# A minibinder against an ASCH domain protein

The target is an ASCH domain-containing protein from Enterococcaceae: MTIEKYWQTFLEANNFPTETTYFESFYFGNSRESAEELLKLVLDGQKTATSSAQAEYQVSGTKEPQVGDYSIVTDFEGNPQCIIQTTEILKLPFKDMTYAICKLEGEDLTLKTWQEKHIAFFDAVGKQIGYTFSWDMIIIFEIFRVVYR

The starting design is a 63-residue minibinder: QNNMTEAERRRAITEAELRRAQEELRRVRADPSLSPEERKRQRKRLAREIIELMRRLFGFRLN

It has two helices and a short C-terminal tail, and begins as the working design without any reliable placement on the target. Every structure and outcome here is computed, and none has been confirmed by experiment.

## Helix 2 and the tail

Q: R48I/F60Y changes the binder's Arg48 in helix 2 and Phe60 in the tail, neither with known contacts. Does this design retain less predicted affinity than the start?

A: Yes, it retains less. It also lacks a reliable placement, so contacts cannot explain the loss, and we keep the start.

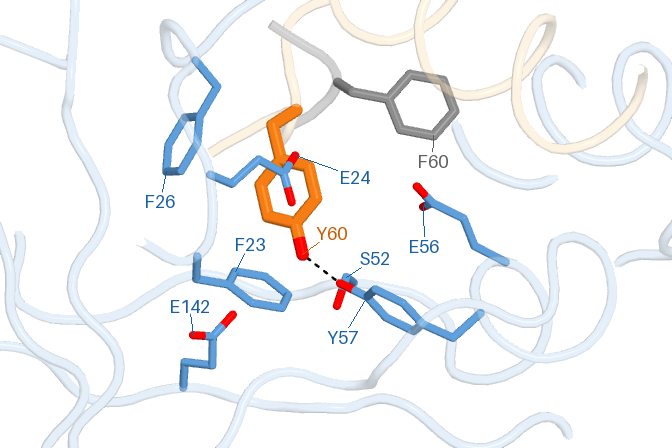
F60Y near target Phe26 and Glu56, with the old side chain gray, the new one orange and target residues blue. Here and below, any dashes link polar atoms that lie close in one sampled model; the description keeps to bonds found in a majority of the models.

Q: R55K/R56K replaces two helix 2 arginines, also without established partners. Is it favourable or unfavourable for predicted binding?

A: Favourable, and it becomes the working design. The binder now settles into place, with Lys55 packing against target Glu24 and forming a salt bridge to it, while Lys56 has no lasting partner. The charge pair may help, but neither substitution is tested alone.

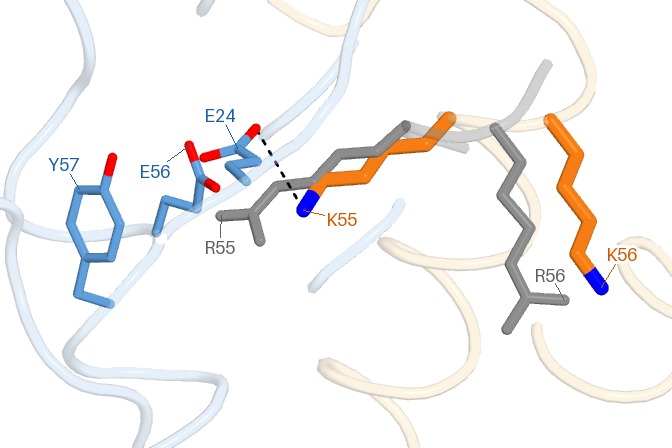
R55K/R56K with target Glu24, Glu56 and Tyr57.

Q: L57A trims a helix 2 leucine that only grazes target Tyr27. Is the predicted binder better, worse or equivalent?

A: Equivalent, so we keep leucine. Alanine grazes Tyr27 too, suggesting that the larger side chain adds little. Elsewhere, binder Arg11 reaches target Phe76 and binder Lys44 leaves target Ser60.

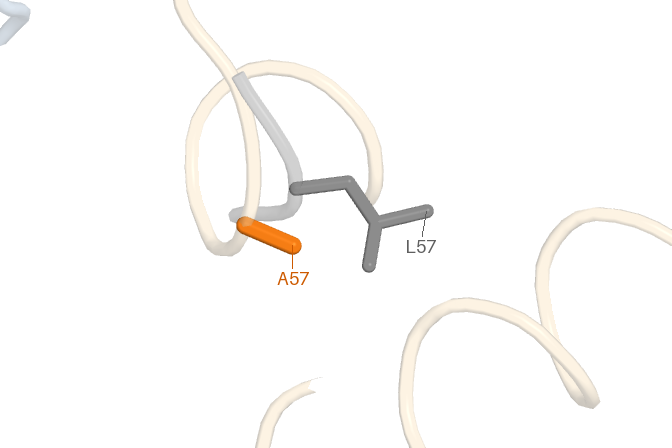
L57A, with no target residue close enough to draw.

Q: In the tail, Phe60 rests on target Glu56 and Val125. Its neighbour Arg61 forms salt bridges to target Glu24 and Glu142, lies against Phe26 and Phe28, and shares a backbone hydrogen bond with Gly29. After F60R/R61T, how well should the binder bind?

A: Probably far less well, and its placement becomes uncertain. Losing both an aromatic ring and a well-paired charge is a plausible cause, though we cannot divide the blame.

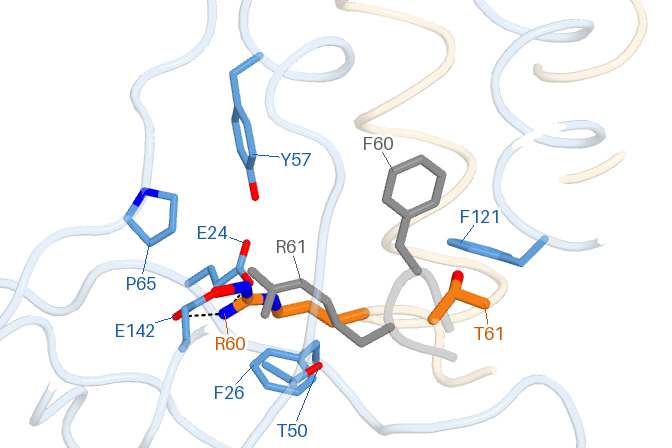
F60R/R61T with target Glu24, Phe26, Phe121 and Glu142.

## Helix 1 and the tail

Q: Binder Leu25, in helix 1, touches target Ile129. The tail's Asn63 hydrogen-bonds to target Glu105, Asp108 and Lys117, and through its backbone to Lys47 and Thr50. Would L25V/N63Y be expected to bind more weakly or more strongly?

A: More weakly, most likely, with no dependable pose. Valine may fall short of its partner, or tyrosine may crowd a polar site.

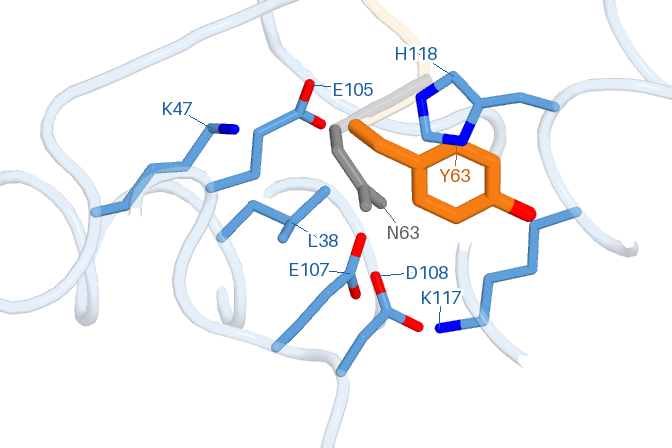
N63Y with target Lys47, Glu105, Asp108 and Lys117.

Q: R61I changes only the arginine that pairs with target Glu24 and Glu142. Can you tell me whether predicted affinity is lost or gained?

A: It is lost, along with a clear placement. Isoleucine can offer hydrophobic packing but no salt bridges, which suggests that the charge matters.

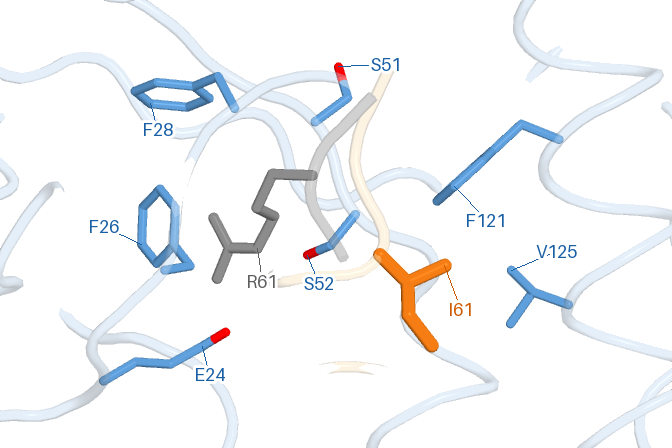
R61I laid onto the earlier pose, with target Glu24, Phe26 and Phe28.

Q: F60Y, now alone, adds a hydroxyl to the ring lying on target Glu56 and Val125. Does it retain less predicted affinity than the working design?

A: No, about the same, and phenylalanine stays. Tyr60 keeps target Glu56 and trades Val125 for Phe26, so either ring seems acceptable.

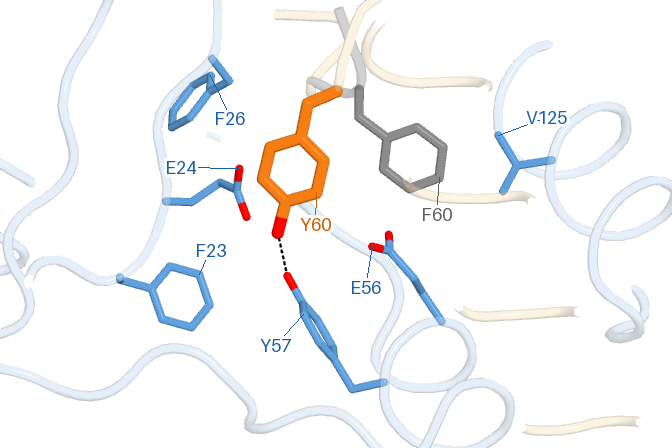
F60Y with target Phe26, Glu56 and Val125.

## The face of helix 2

Q: Binder Ile50 sits against target Gln128 and Ile129. Is I50M predicted to be favourable or unfavourable?

A: Neither; it looks neutral, and isoleucine stays. Methionine, flexible and similarly hydrophobic, reaches the same partners, although binder Lys44 loses touch with target Ser60.

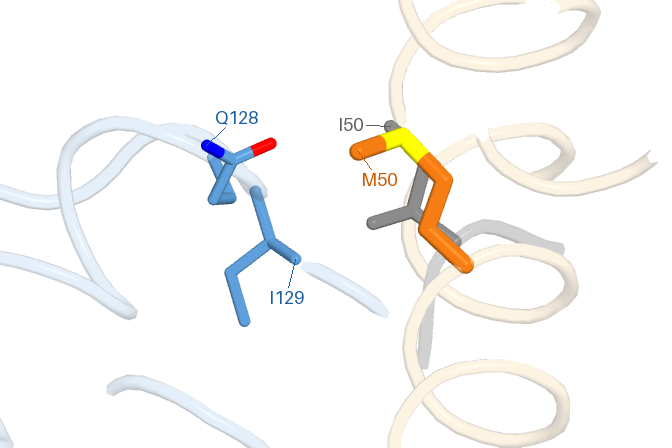
I50M with target Gln128 and Ile129.

Q: Further along the helix, Ile51 contacts target Glu56 and Ile129, while the backbone of binder Phe58 hydrogen-bonds to target Tyr27. Is I51A/F58L a better, worse or equivalent binder in the prediction?

A: Worse, and it finds no settled position. Both substitutions shrink hydrophobic side chains, which may leave too little packing surface.

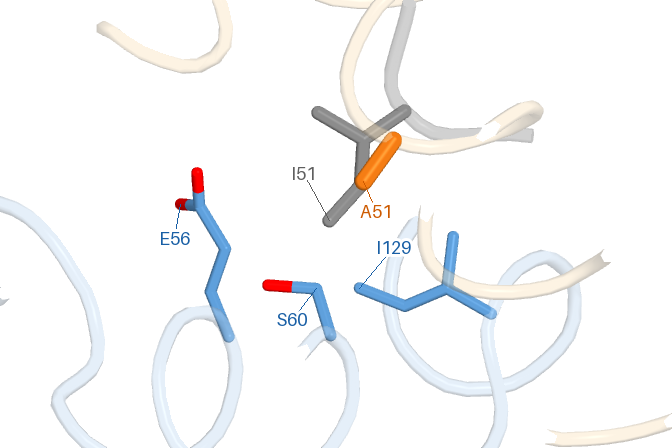
I51A with target Glu56, Ser60 and Ile129.

Q: Binder Lys44 leans on target Ser60 and Gly61, where a helix gives way to a loop. After K44Q, how well is binding expected to hold?

A: Probably far better than before, making this the working design. Gln44 touches the same residues, while binder Arg61 switches a salt bridge from target Glu142 to Glu56. A neutral amide may suit this uncharged spot, but the local contacts do not explain so large a gain.

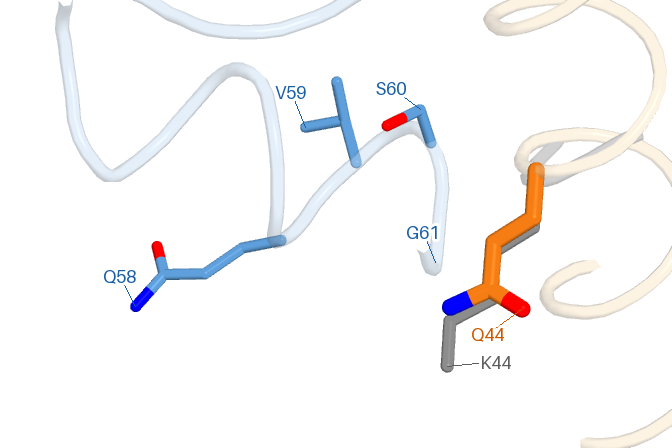
K44Q with target Val59, Ser60 and Gly61.

Q: One turn along, Ala47 nestles against target Val59 and Ser60. Would A47D be predicted to bind more weakly or more strongly?

A: Much more weakly, most likely, with no trustworthy pose. A carboxylate pressed against valine would probably shed water without gaining a compensating charge.

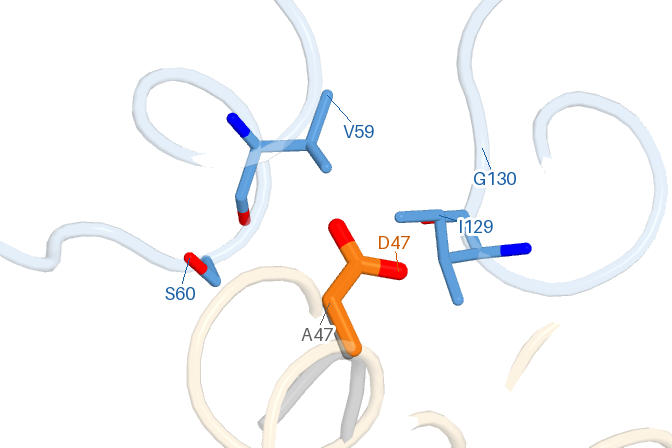
A47D laid onto the earlier pose, with target Val59, Ser60 and Ile129.

## The tail and its adjoining helix

Q: Binder Asn63 now lies against target Glu105 and His118, its backbone bonded to Lys47 and Thr50. Can you say whether N63L loses or gains predicted affinity?

A: It loses a great deal. Leu63 preserves the backbone bonds and touches target Leu38, Glu107 and His118, so missing contacts hardly explain it. This charged neighbourhood may prefer a small polar side chain.

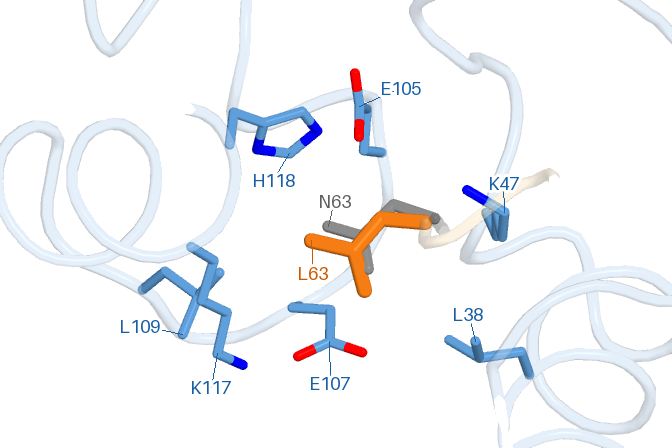
N63L with target Leu38, Lys47, Glu107 and His118.

Q: Q44T/I50F changes the helix 2 glutamine on target Ser60 and Gly61 and the isoleucine on target Gln128 and Ile129. Does it retain less predicted affinity?

A: Yes, far less, and the pose becomes unreliable. Threonine is shorter and less suited to helices, while phenylalanine is bulky and rigid. Either could be responsible.

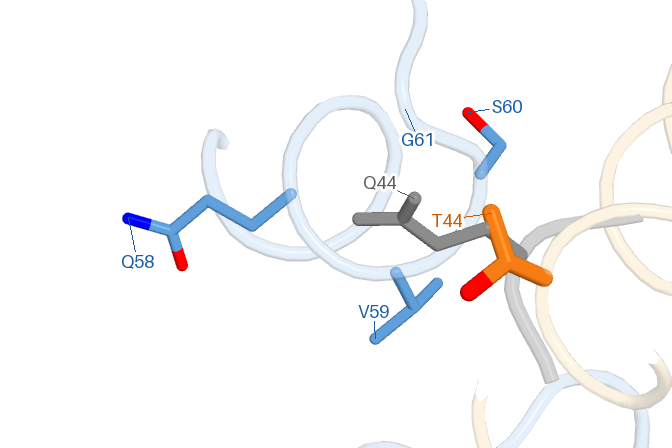
Q44T with target Val59, Ser60 and Gly61.

Q: Binder Arg61 now bridges target Glu24 and Glu56, still contacting Phe26, Phe28 and Gly29. Is R61L favourable or unfavourable for modelled binding?

A: Strongly unfavourable. The binder shifts, leaving Leu61 only brushing target Glu105, Lys117 and His118. Binder Arg10 and Gln22 find new partners, but these apparently cannot replace the salt bridges.

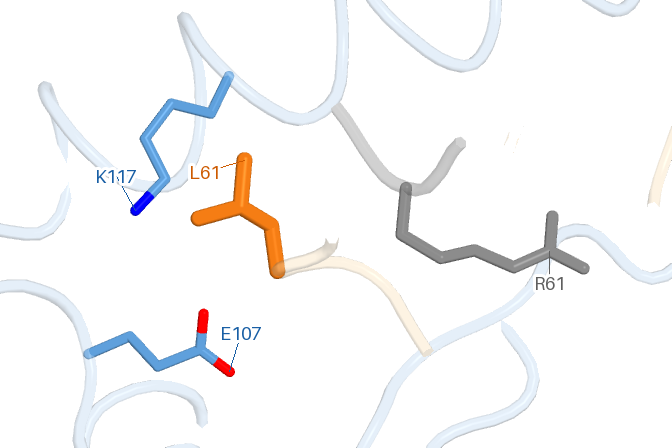
R61L with target Glu107 and Lys117, the old binder laid onto the new pose.

Q: Phe58, at the end of helix 2, only skims target Tyr27, Gly29 and Asn30. Is F58L alone predicted to be better, worse or equivalent?

A: Far worse. Leu58 skims only Asn30, and binder Arg61 loses its bridge to target Glu56, though binder Ile51 gains contact there. Such light contacts explain little; the ring may instead help position the tail.

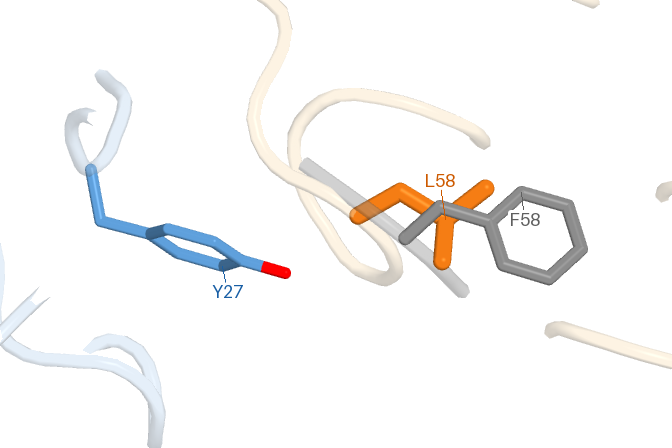
F58L with target Tyr27.

Q: R61Y puts an aromatic ring in place of the arginine bridging target Glu24 and Glu56. How well should this design bind?

A: Probably less well than the working design. In a shifted pose, Tyr61 rests on target Phe28 and hydrogen-bonds to Thr50, while binder Lys55 loses its bridge to target Glu24. Again, an uncharged residue seems a poor match for the glutamates.

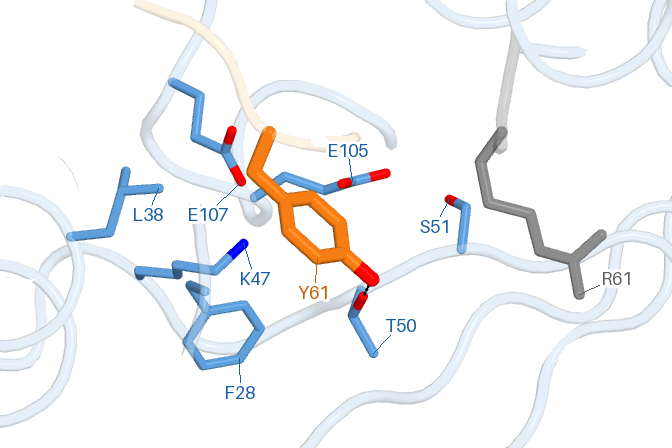
R61Y with target Phe28 and Thr50, the old binder laid onto the new pose.

Q: A47V enlarges the helix 2 alanine against target Val59 and Ser60. Would predicted binding be weaker or stronger?

A: Probably neither, so alanine stays. Val47 also reaches target Ile129, but binder Leu25 loses that partner and binder Ile50 loses target Gln128. The site seems to accept modest nonpolar bulk, with gains and losses cancelling.

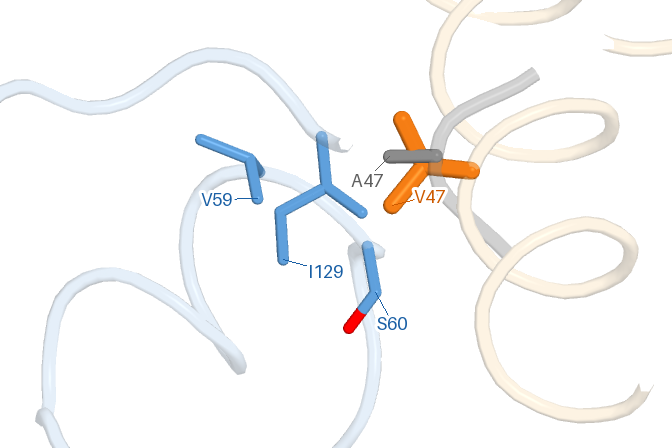
A47V with target Val59, Ser60 and Ile129.

Q: The tail's Leu62 lies on target Lys117, His118 and Phe121 and shares a backbone hydrogen bond with Gly29. Can you tell me whether L62S loses or gains predicted affinity?

A: It gains, and becomes the working design. The binder repositions, with Ser62 packing against target Tyr27, pairing backbones with it, and hydrogen-bonding to the backbone of Gly29. Helix 1 picks up target Tyr27, Ser31 and Phe76, while binder Ala47 leaves target Val59. A small polar residue may let the tail follow this loop more closely.

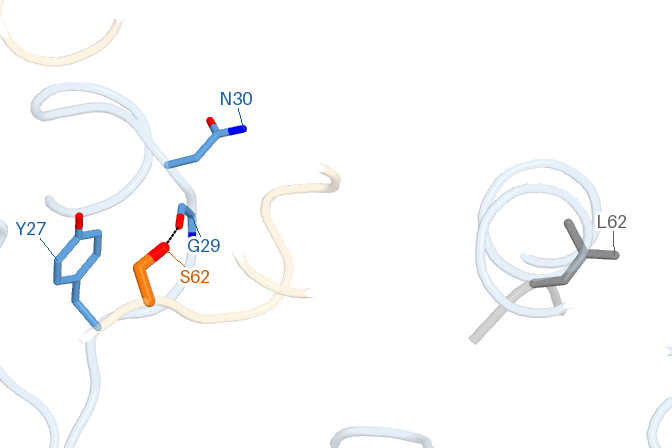
L62S with target Tyr27, Gly29 and Asn30, the old binder laid onto the new pose.

## The whole interface

The best design carries K44Q/R55K/R56K/L62S: QNNMTEAERRRAITEAELRRAQEELRRVRADPSLSPEERKRQRQRLAREIIELMKKLFGFRSN

It is predicted to bind far better than the start, and its interface is modelled with confidence.

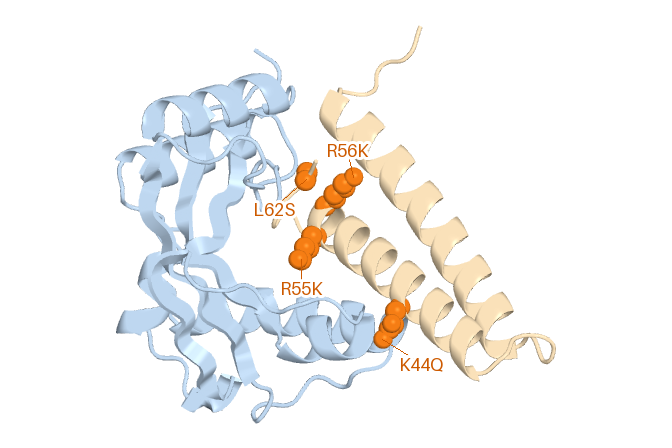
The final complex, with the target pale blue, the binder pale orange and side chains that differ from the start as orange spheres.

The predictions favor a mostly nonpolar face on helix 2. In the final pose, binder Ala47, Ile50, Ile51 and Met54 together cover target Ser60, Ala124, Val125, Gln128 and Ile129. Binder Phe58 and Phe60 both meet target Phe121, so aromatic rings appear to suit these positions. Neutral glutamine is preferred to lysine at binder position 44.

They also favor positive charges facing the target's glutamates, with binder Arg61 on Glu24 and binder Lys55 now on Glu56. Small polar residues suit the end of the tail, where Ser62 and Asn63 follow the target loop from Phe26 to Gly29. From helix 1, Arg10 hydrogen-bonds to target Tyr27 and Phe76, and Gln22 and Arg29 to target Gln128, although these side chains go untested.

What the predictions discourage, as tested before the final shift in pose, is aspartate at binder position 47, leucine at 58 or 63 and, most consistently, an uncharged replacement for Arg61.